# A nanobody against a Big-1 domain, residue by residue

The surface this nanobody covers lies on a Big-1 domain-containing protein from Heliobacteriaceae. It comprises a β-strand with backbone groups free to pair, a hydrophobic patch between that strand and its neighbours, and an adjoining acidic loop. All structures and binding outcomes described here are computed, not measured.

Target sequence: MYSQDYIIEDIYVYKVEKDRDSIFSKSFVGMTVKIVVTGAKTDLNMGEVLPIQVEYRDWQDNPLPDIVTPVFVTVKHSGDEPATLTLTPTDGKAEFDFISNAKGAFSINFASVELGCDSAVFNVEVK

Starting nanobody (VHH, 124 residues): QVQLVESGGGLVQAGGSLRLSCAASRRLSDIPSLAWFRQAPGKEREFVAKIYGRSGSTTYGDSVKGRFTISRDNAEYLVYLQMDSLKPEDTAVYYCAAKEVSRGRSRIIFGTYWGQGTQVTVSS

In silico complex, binder last:
């Protein structure tokens, strides 16, 4: 009789297929935690507030409200030293506003070093 | 908001030297960077030199490397541009500019602030 299960190795989630007790397939499906960014835009006017929500979810996109691990925000512009900020989640979520009266390309990165999950990044051009 | 005032511009003969000053309303170590730019009539604004606030590291535009030196005073409210071996091609209005980054609990705000400019004229 065939069955399907999820197994977790460290921070990695795999889907396995079994025939009785024998595993005959194993496929990576995601990490136990991921950073989800909502509200990103590719273009922004000078002085316009860009509100961003940052959220922790599992590999099945379920919210993870118990995770309060800090999110490190890094903003880079034109090769200058990055600007950084630490967000503290409430109920697995954090809010972040980006505003610029300087034109050009910005890179905005969200990382959770302690969790070891993949960072989330987007780029925005301020005109 | 940071305020910047340039001074020290003037008329100088080719091969001469001039020192520009930029007075900032905030300590240099409290801002990401301060830079000099220049603009000749009918041309695009050109990067000249930059000094980073915390590290004090410097970078220069290719056209001025080896001739210009950016530095700061001990109190970190004045940034200097020492211009040596001046050429007629260096004739321009020179601007200082400072990047300002403000942080709240959950926001980052970027701004760039410019001085009024000081005229440098290099005669042949």
């Amino acid at each position: 009789m065939y069955s399907q299960d999820y197994i977790i190795e460290d921070i990695y989630v795999y889907k396995v297929e079994k025939d009785r007790d024998s595993i005959f397939s194993k496929s990576f499906v995601g990490m136990t935690v991921k950073i989800v960014v909502t509200g990103a835009k590719t273009d922004l006017n000078m002085g316009e507030v860009l509100p961003i929500q940052v959220e922790y979810r599992d590999w099945q996109d379920n919210p993870l409200p118990d995770i309060v691990t800090p999110v490190f925000v890094t903003v880079k512009h034109s090769g200058d030293e990055p600007a950084t900020l630490t967000l503290t989640p409430t109920d697995g979520k954090a809010e972040f506003d980006f505003i610029s009266n300087a034109k050009g390309a910005f890179s905005i990165n969200f990382a959770s070093v302690e969790l070891g999950c993949d960072s989330a990044v987007f780029n925005v051009e301020v005109k | 908001q940071v305020q910047l005032v340039e001074s020290g511009g003037g008329l100088v003969q080719a091969g001469g030297s001039l020192r520009l000053s930029c007075a900032a309303s905030r300590r240099l170590s409290d801002i990401p960077s301060l830079a000099w730019f220049r603009q000749a009539p009918g041309k695009e604004r050109e990067f000249v030199a930059k000094i980073y606030g915390r590290s004090g590291s410097t970078t220069y535009g290719d056209s001025v490397k080896g001739r210009f030196t950016i530095s700061r005073d001990n109190a970190e409210y004045l940034v200097y541009l020492q211009m040596d071996s001046l050429k007629p091609e260096d004739t321009a209005v020179y601007y200082c500019a400072a990047k300002e980054v403000s942080r709240g609990r959950s926001r980052i705000i970027f701004g760039t602030y410019w001085g009024q400019g000081t005229q440098v004229t290099v005669s042949s």

Numbering is sequential along each chain and follows no antibody scheme. In the starting model, the binder's CDR3 runs alongside the target strand, with Ser106, Ile108 and Phe110 making backbone hydrogen bonds to target Asp97, Ile99 and Asn101. Binder Lys50 and Lys99 form salt bridges with Asp80 in the target's loop.

## Trial 1: p.Phe110Trp

Binder Phe110 rests its ring among target Val75, Ala83, Phe98, Ser100 and Phe106. The computed verdict on p.Phe110Trp is that it makes little difference, so the starting design stays.

Tryptophan keeps the backbone pairing and trades target Phe98 for His77, which loses its hydrogen bond from binder Lys99. The gains and losses may roughly cancel.

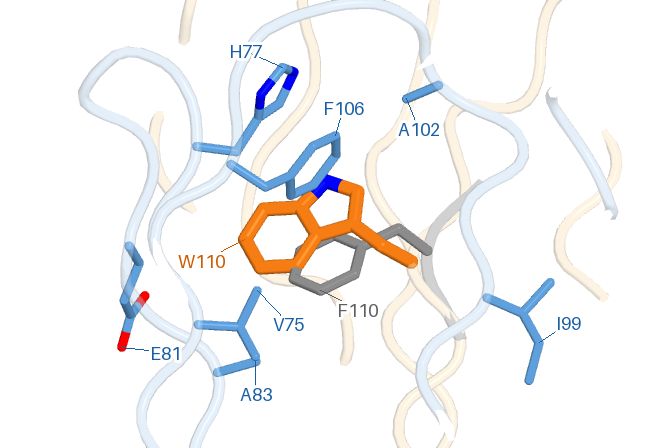
The p.Phe110Trp site, with the old side chain in gray, the new one in orange, and target residues including Val75, His77 and Phe106 in blue. Each close-up shows one of several predicted models, with close polar atoms joined by dashes; only those that persist from model to model count as bonds in the text.

## Trial 2: p.Ile109Tyr

Binder Ile109 lies against target Ile99. Following p.Ile109Tyr, predicted binding is reduced, and isoleucine is kept.

The variant cannot be placed reliably, so there are no new contacts to interpret. A compact, β-branched side chain may simply suit this strand better than a long aromatic one.

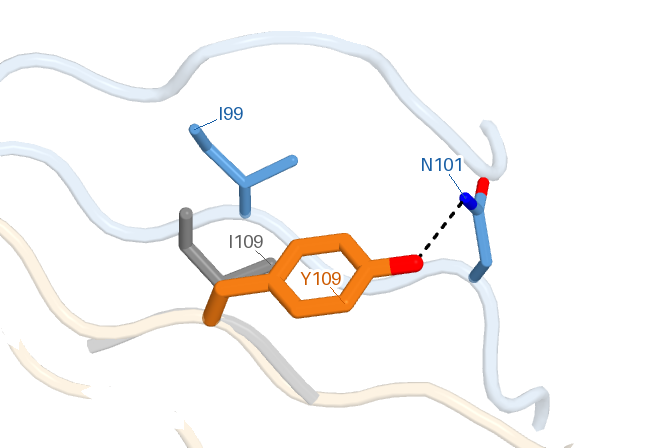
The p.Ile109Tyr site with target Ile99 and Asn101.

## Trial 3: p.Tyr52Leu/p.Ile108Leu

Binder Tyr52, in CDR2, leans on target Asp80, while binder Ile108 touches target Ala83, Leu85 and Phe96. Consider leucine at both positions: the pair is predicted to help binding, and this becomes the best design so far.

Leu52 reaches both Asp80 and Glu81 of the target, and binder Ser55 gains hydrogen bonds to Glu81. Leu108 keeps its backbone pairing and exchanges target Ala83 for Val75. A closer fit at the loop, in the hydrophobic patch or at both could explain the gain, but the substitutions arrive together and neither can take the credit.

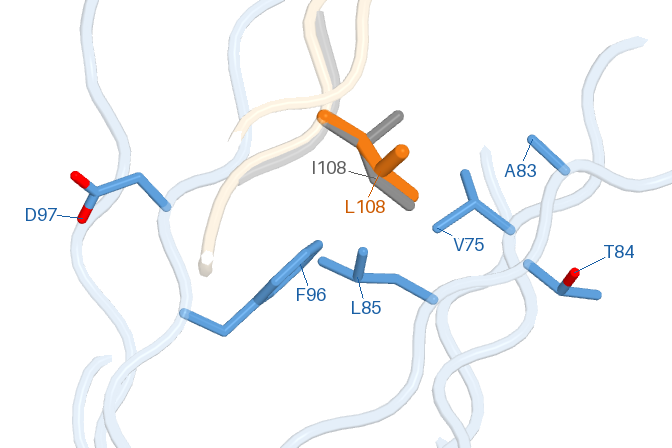
The p.Ile108Leu site with target Val75, Ala83, Leu85 and Phe96.

## Trial 4: p.Phe110Trp

Binder Phe110 still sits among target Val75, Ala83, Phe98, Ser100 and Phe106, now in a design carrying both leucines. With p.Phe110Trp introduced, predicted affinity falls, and phenylalanine stays.

Tryptophan again swaps target Phe98 for His77, and it adds a backbone hydrogen bond to target Ser100. Binder Leu108 shifts from target Leu85 to Phe98, while binder Arg103 picks up Leu85. Since the same substitution is neutral in trial 1, its cost seems to depend on context, perhaps because the larger ring unsettles Leu108.

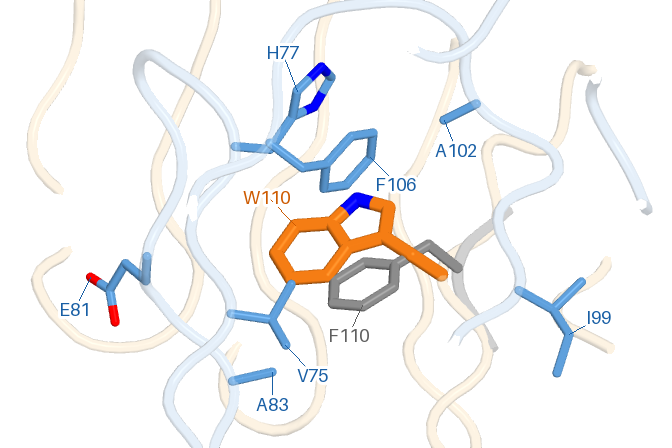
The p.Phe110Trp site with target Val75, His77, Ala83 and Phe106.

## Trial 5: p.Arg107Lys/p.Phe110Trp

Binder Arg107 lies across target Asp97 and Ile99 and forms a salt bridge with the aspartate, while binder Phe110 occupies the hydrophobic patch. The model says p.Arg107Lys/p.Phe110Trp weakens the interface, so neither is carried forward.

Lys107 touches the same residues without the salt bridge. The rearrangement seen in trial 4 recurs, binder Ser106 gains a hydrogen bond to the backbone of target Glu95, and binder Lys99 no longer rests against target His77. Tryptophan alone is already unfavorable in this design, so the lysine need not be to blame.

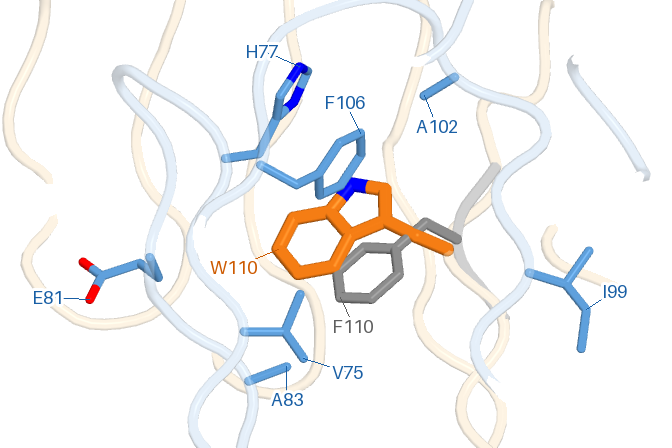
The p.Phe110Trp substitution of this pair, with target Val75, His77, Ala83 and Phe106.

## Trial 6: p.Leu108Gly

Binder Leu108 contacts target Val75, Leu85 and Phe96 while its backbone pairs with the target strand. The computed verdict on p.Leu108Gly is strongly detrimental, and leucine is retained.

No dependable bound arrangement emerges. Glycine removes the hydrophobic side chain and makes the backbone more flexible, which probably undermines burial and strand pairing at once.

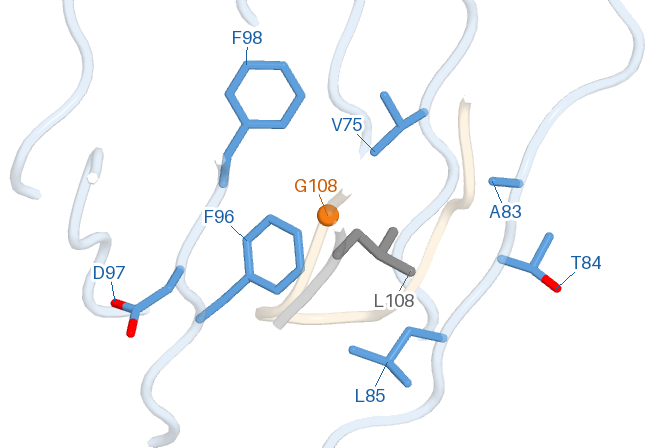
The p.Leu108Gly variant laid onto the earlier design's pose, with target Val75, Leu85, Phe96 and Phe98.

## Trial 7: p.Arg103Asn

Binder Arg103, in CDR3, hydrogen-bonds to the backbone of target Thr84. Following p.Arg103Asn, predicted binding is sharply reduced, so arginine stays.

The variant's position on the target is uncertain. Asparagine can donate hydrogen bonds too, but it is much shorter and uncharged, and may be unable to tether CDR3 across the same gap.

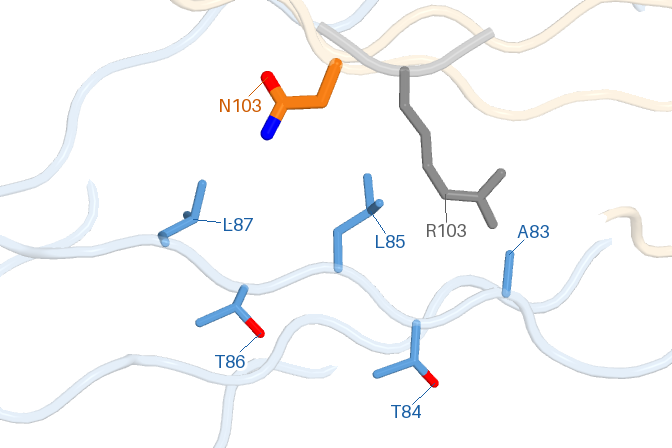
The p.Arg103Asn site with target Ala83 through Leu87.

## Trial 8: p.Arg107Asn

Binder Arg107 supplies the salt bridge to target Asp97 and a contact with target Ile99. Take p.Arg107Asn on its own: it hardly changes predicted binding, and the best design so far stands.

Asn107 touches only Asp97, with no salt bridge. That charge pair apparently contributes little, as is common where water competes for the charges. This also points toward tryptophan as the likelier liability in trial 5.

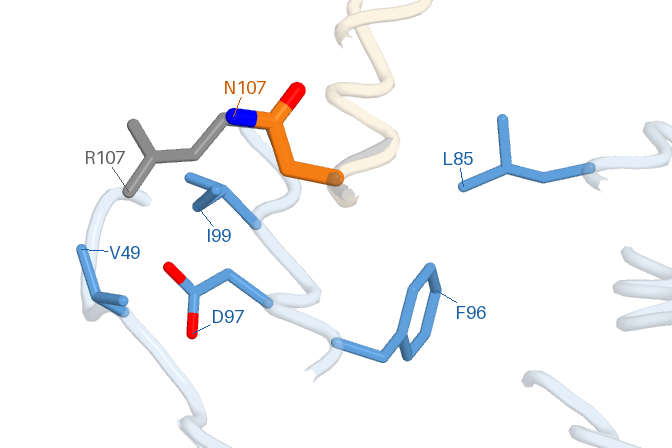
The p.Arg107Asn site with target Phe96, Asp97 and Ile99.

## Trial 9: p.Ser106Asn

Binder Ser106 pairs with target Asp97, backbone to backbone. With p.Ser106Asn introduced, predicted affinity holds about steady, and serine is kept.

Asparagine preserves the pairing, touches target Leu87 and hydrogen-bonds to the backbone of target Glu95. These additions may only repay the cost of ordering the amide and stripping away its water.

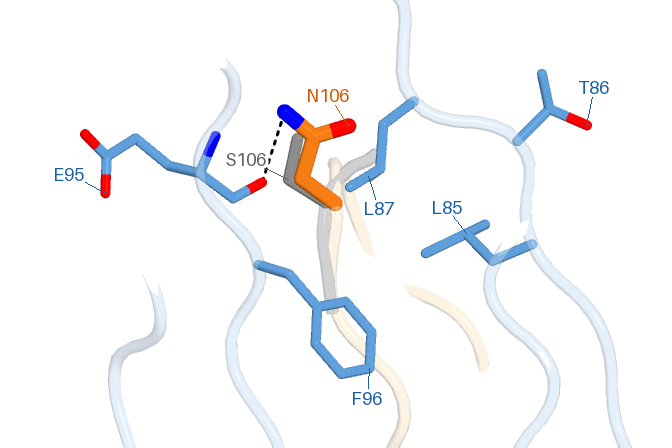
The p.Ser106Asn site with target Leu87, Glu95 and Phe96.

## Trial 10: p.Arg103Pro

This substitution again replaces binder Arg103, the hydrogen-bond partner of the target's Thr84 backbone. The model says p.Arg103Pro greatly weakens the interface, and it is dropped.

Proline makes no persistent contact with the target. It cannot donate a hydrogen bond and may also distort CDR3. Together with the asparagine result, this suggests that the position depends on arginine's reach, its charge or both.

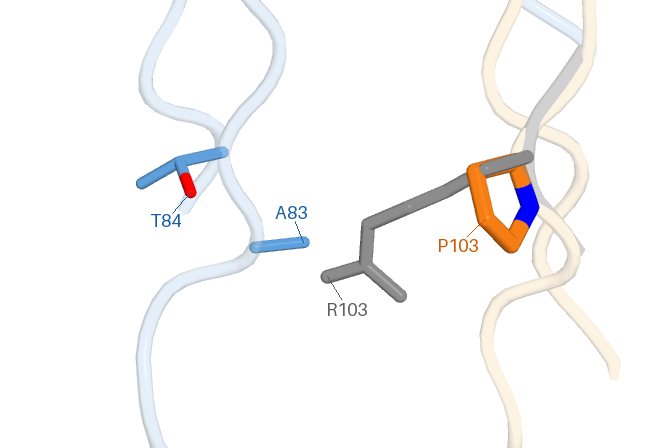
The p.Arg103Pro site with target Ala83 and Thr84.

## Trial 11: p.Thr112Gln

Binder Thr112, late in CDR3, only grazes target Asn101 and Ala102. The computed verdict on p.Thr112Gln is beneficial, and it joins the two leucines in the best design so far.

Glutamine brushes the same residues just as lightly, so the contacts do not explain the improvement.

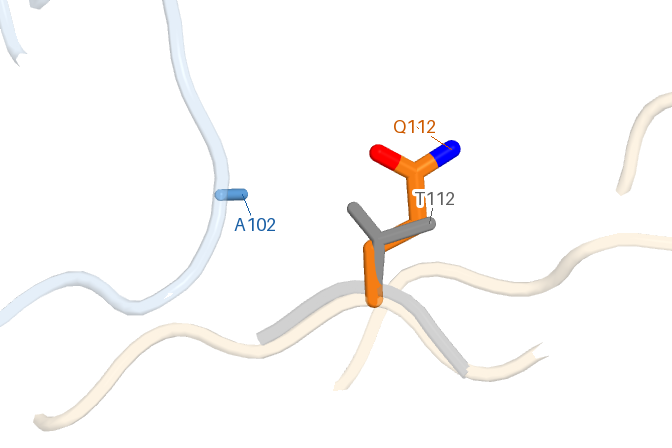
The p.Thr112Gln site with target Ala102.

## Trial 12: p.Ser106Asn

Binder Ser106, still paired with target Asp97, is now replaced in the design carrying Gln112. Following p.Ser106Asn, predicted binding is essentially unaltered, so serine remains.

Asparagine again reaches target Leu87 and the Glu95 backbone, and binder Gln112 settles against target Ala102. Both trials at this position suggest that the extra side-chain contacts bring little net benefit.

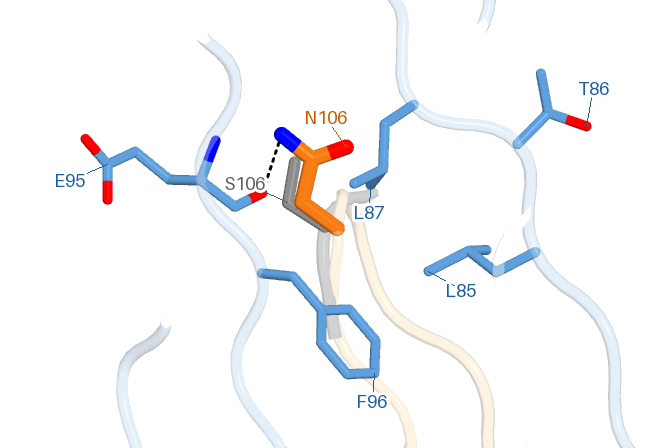
The p.Ser106Asn site with target Leu85, Leu87 and Glu95.

## Trial 13: p.Pro32Lys

Binder Pro32, in CDR1, sits against target Asp80. As for p.Pro32Lys, it is predicted to help binding and is carried forward in the best design so far.

Lysine hydrogen-bonds to the backbones of target Glu81 and Pro82 and lies against Ala83. It forms no salt bridge, so the gain plausibly comes from reaching backbone carbonyls, perhaps aided by the loop's negative charge. Binder Gln112 also closes on target Ala102, though that contact comes without improvement in trial 12.

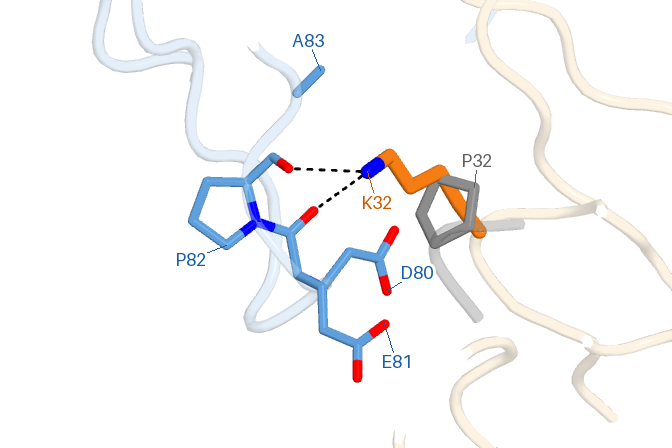
The p.Pro32Lys site with target Asp80, Glu81, Pro82 and Ala83.

## Trial 14: p.Leu52Asp/p.Leu108Ile

Binder Leu52 touches target Asp80 and Glu81, and binder Leu108 touches target Val75, Leu85 and Phe96. With p.Leu52Asp/p.Leu108Ile introduced, predicted affinity falls, so both leucines stay.

Asp52 brings a negative charge close to both target carboxylates. Binder Ser33 loses its hydrogen bond to Asp80, and binder Arg54 and Ser55 lose their backbone hydrogen bonds to Glu81, although binder Lys32 gains contact with Asp80. Ile108 returns from target Val75 to Ala83. Repulsion is a likely contributor, but its effect cannot be separated from that of the isoleucine.

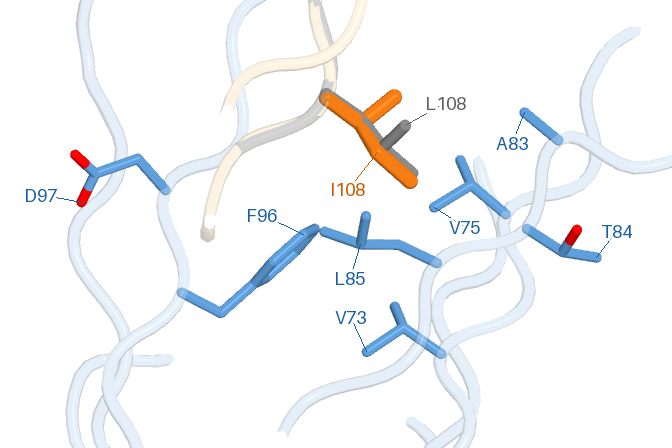
The p.Leu108Ile site with target Val75, Ala83, Leu85 and Phe96.

## Trial 15: p.Leu108Tyr

Binder Leu108 fills the space by target Val75, Leu85 and Phe96. The model says p.Leu108Tyr weakens the interface severely, and leucine is kept.

Tyrosine retains the backbone pairing and gains target Ala83 and Phe98 while losing Leu85. Binder Lys32 loses its hold on target Pro82 and Ala83, and binder Ser33 its hydrogen bond to target Asp80. The ring is probably too bulky, disturbing the way CDR1 meets the loop. Given the glycine result, the site appears to favor a medium-sized hydrophobic residue.

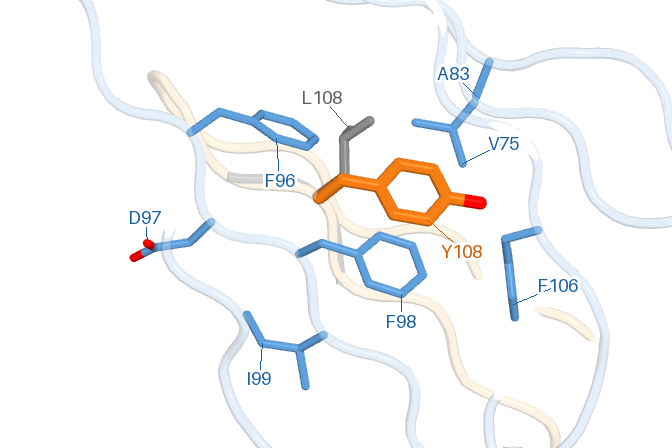
The p.Leu108Tyr site with target Val75, Ala83, Phe96 and Phe98.

## Trial 16: p.Leu52Arg/p.Phe110Val

Binder Leu52 lies against target Asp80 and Glu81, while binder Phe110 spans target Val75, Ala83, Phe98, Ser100 and Phe106. The computed verdict on p.Leu52Arg/p.Phe110Val is detrimental, and neither is kept.

Arg52 hydrogen-bonds to the backbone of target Gly79 without forming a salt bridge. Val110 keeps its backbone pairing but loses target Val75, Ala83 and Phe98, and binder Leu108 shifts from target Phe96 to Phe98. An underfilled hydrophobic patch is a reasonable explanation, though the arginine may contribute too.

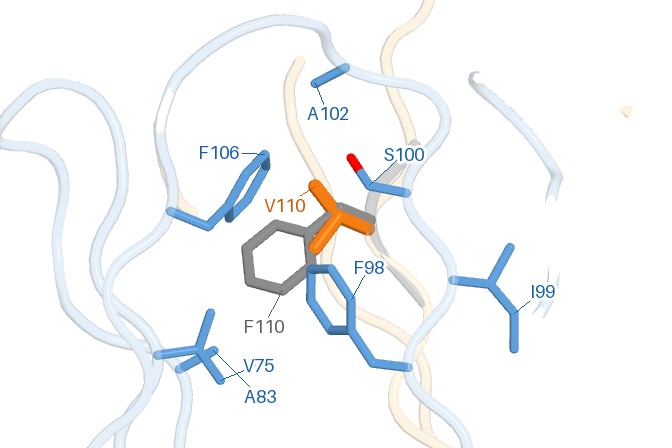
The p.Phe110Val site with target Val75, Ala83, Phe98, Ser100 and Phe106.

## The final design

The overall best is the design from trial 13, p.Pro32Lys/p.Tyr52Leu/p.Ile108Leu/p.Thr112Gln. It is predicted to bind far better than the starting nanobody, and its interface is modelled with confidence.

Final sequence: QVQLVESGGGLVQAGGSLRLSCAASRRLSDIKSLAWFRQAPGKEREFVAKILGRSGSTTYGDSVKGRFTISRDNAEYLVYLQMDSLKPEDTAVYYCAAKEVSRGRSRLIFGQYWGQGTQVTVSS

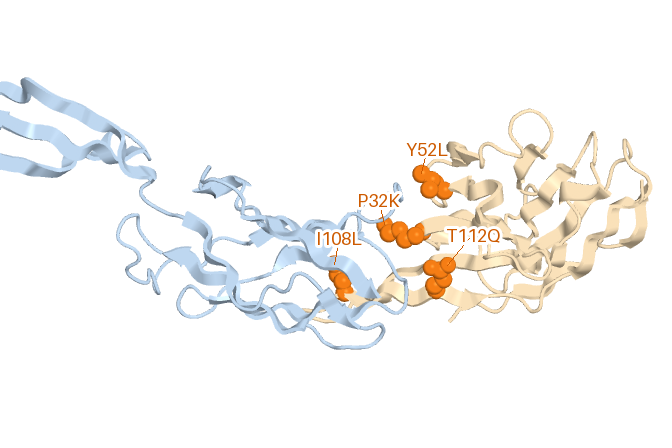
The whole final complex, with the target in pale blue, the binder in pale orange, and side chains that differ from the start as orange spheres.

## What this target wants from a binder

The predictions favor a CDR3 that pairs with the target backbone from Asp97 to Asn101 and fills the neighbouring hydrophobic patch with side chains of matching size. On the binder, that means leucine at 108, isoleucine at 109 and phenylalanine at 110, with Arg103 reaching the backbone of target Thr84. Binder positions 106 and 107 are more forgiving, each accepting asparagine, and glutamine is favored at 112 for reasons that remain unclear.

Around the target's acidic loop, the predictions favor positive charges and hydrogen-bond donors. Binder Lys50 and Lys99 pair with target Asp80, and binder Arg54 with target Glu81, supported by binder Ser33 and Ser55. The binder's Lys32 engages the loop's backbone, with Leu52 alongside the acidic residues, although position 52 is never varied alone.

In the binder, the predictions argue most strongly against glycine or tyrosine at 108 and asparagine or proline at 103. They also disfavor tyrosine at 109 and, once both leucines are present, tryptophan at 110. Aspartate or arginine at 52 and valine at 110 are suspect as well, though the evidence against them comes only from paired substitutions.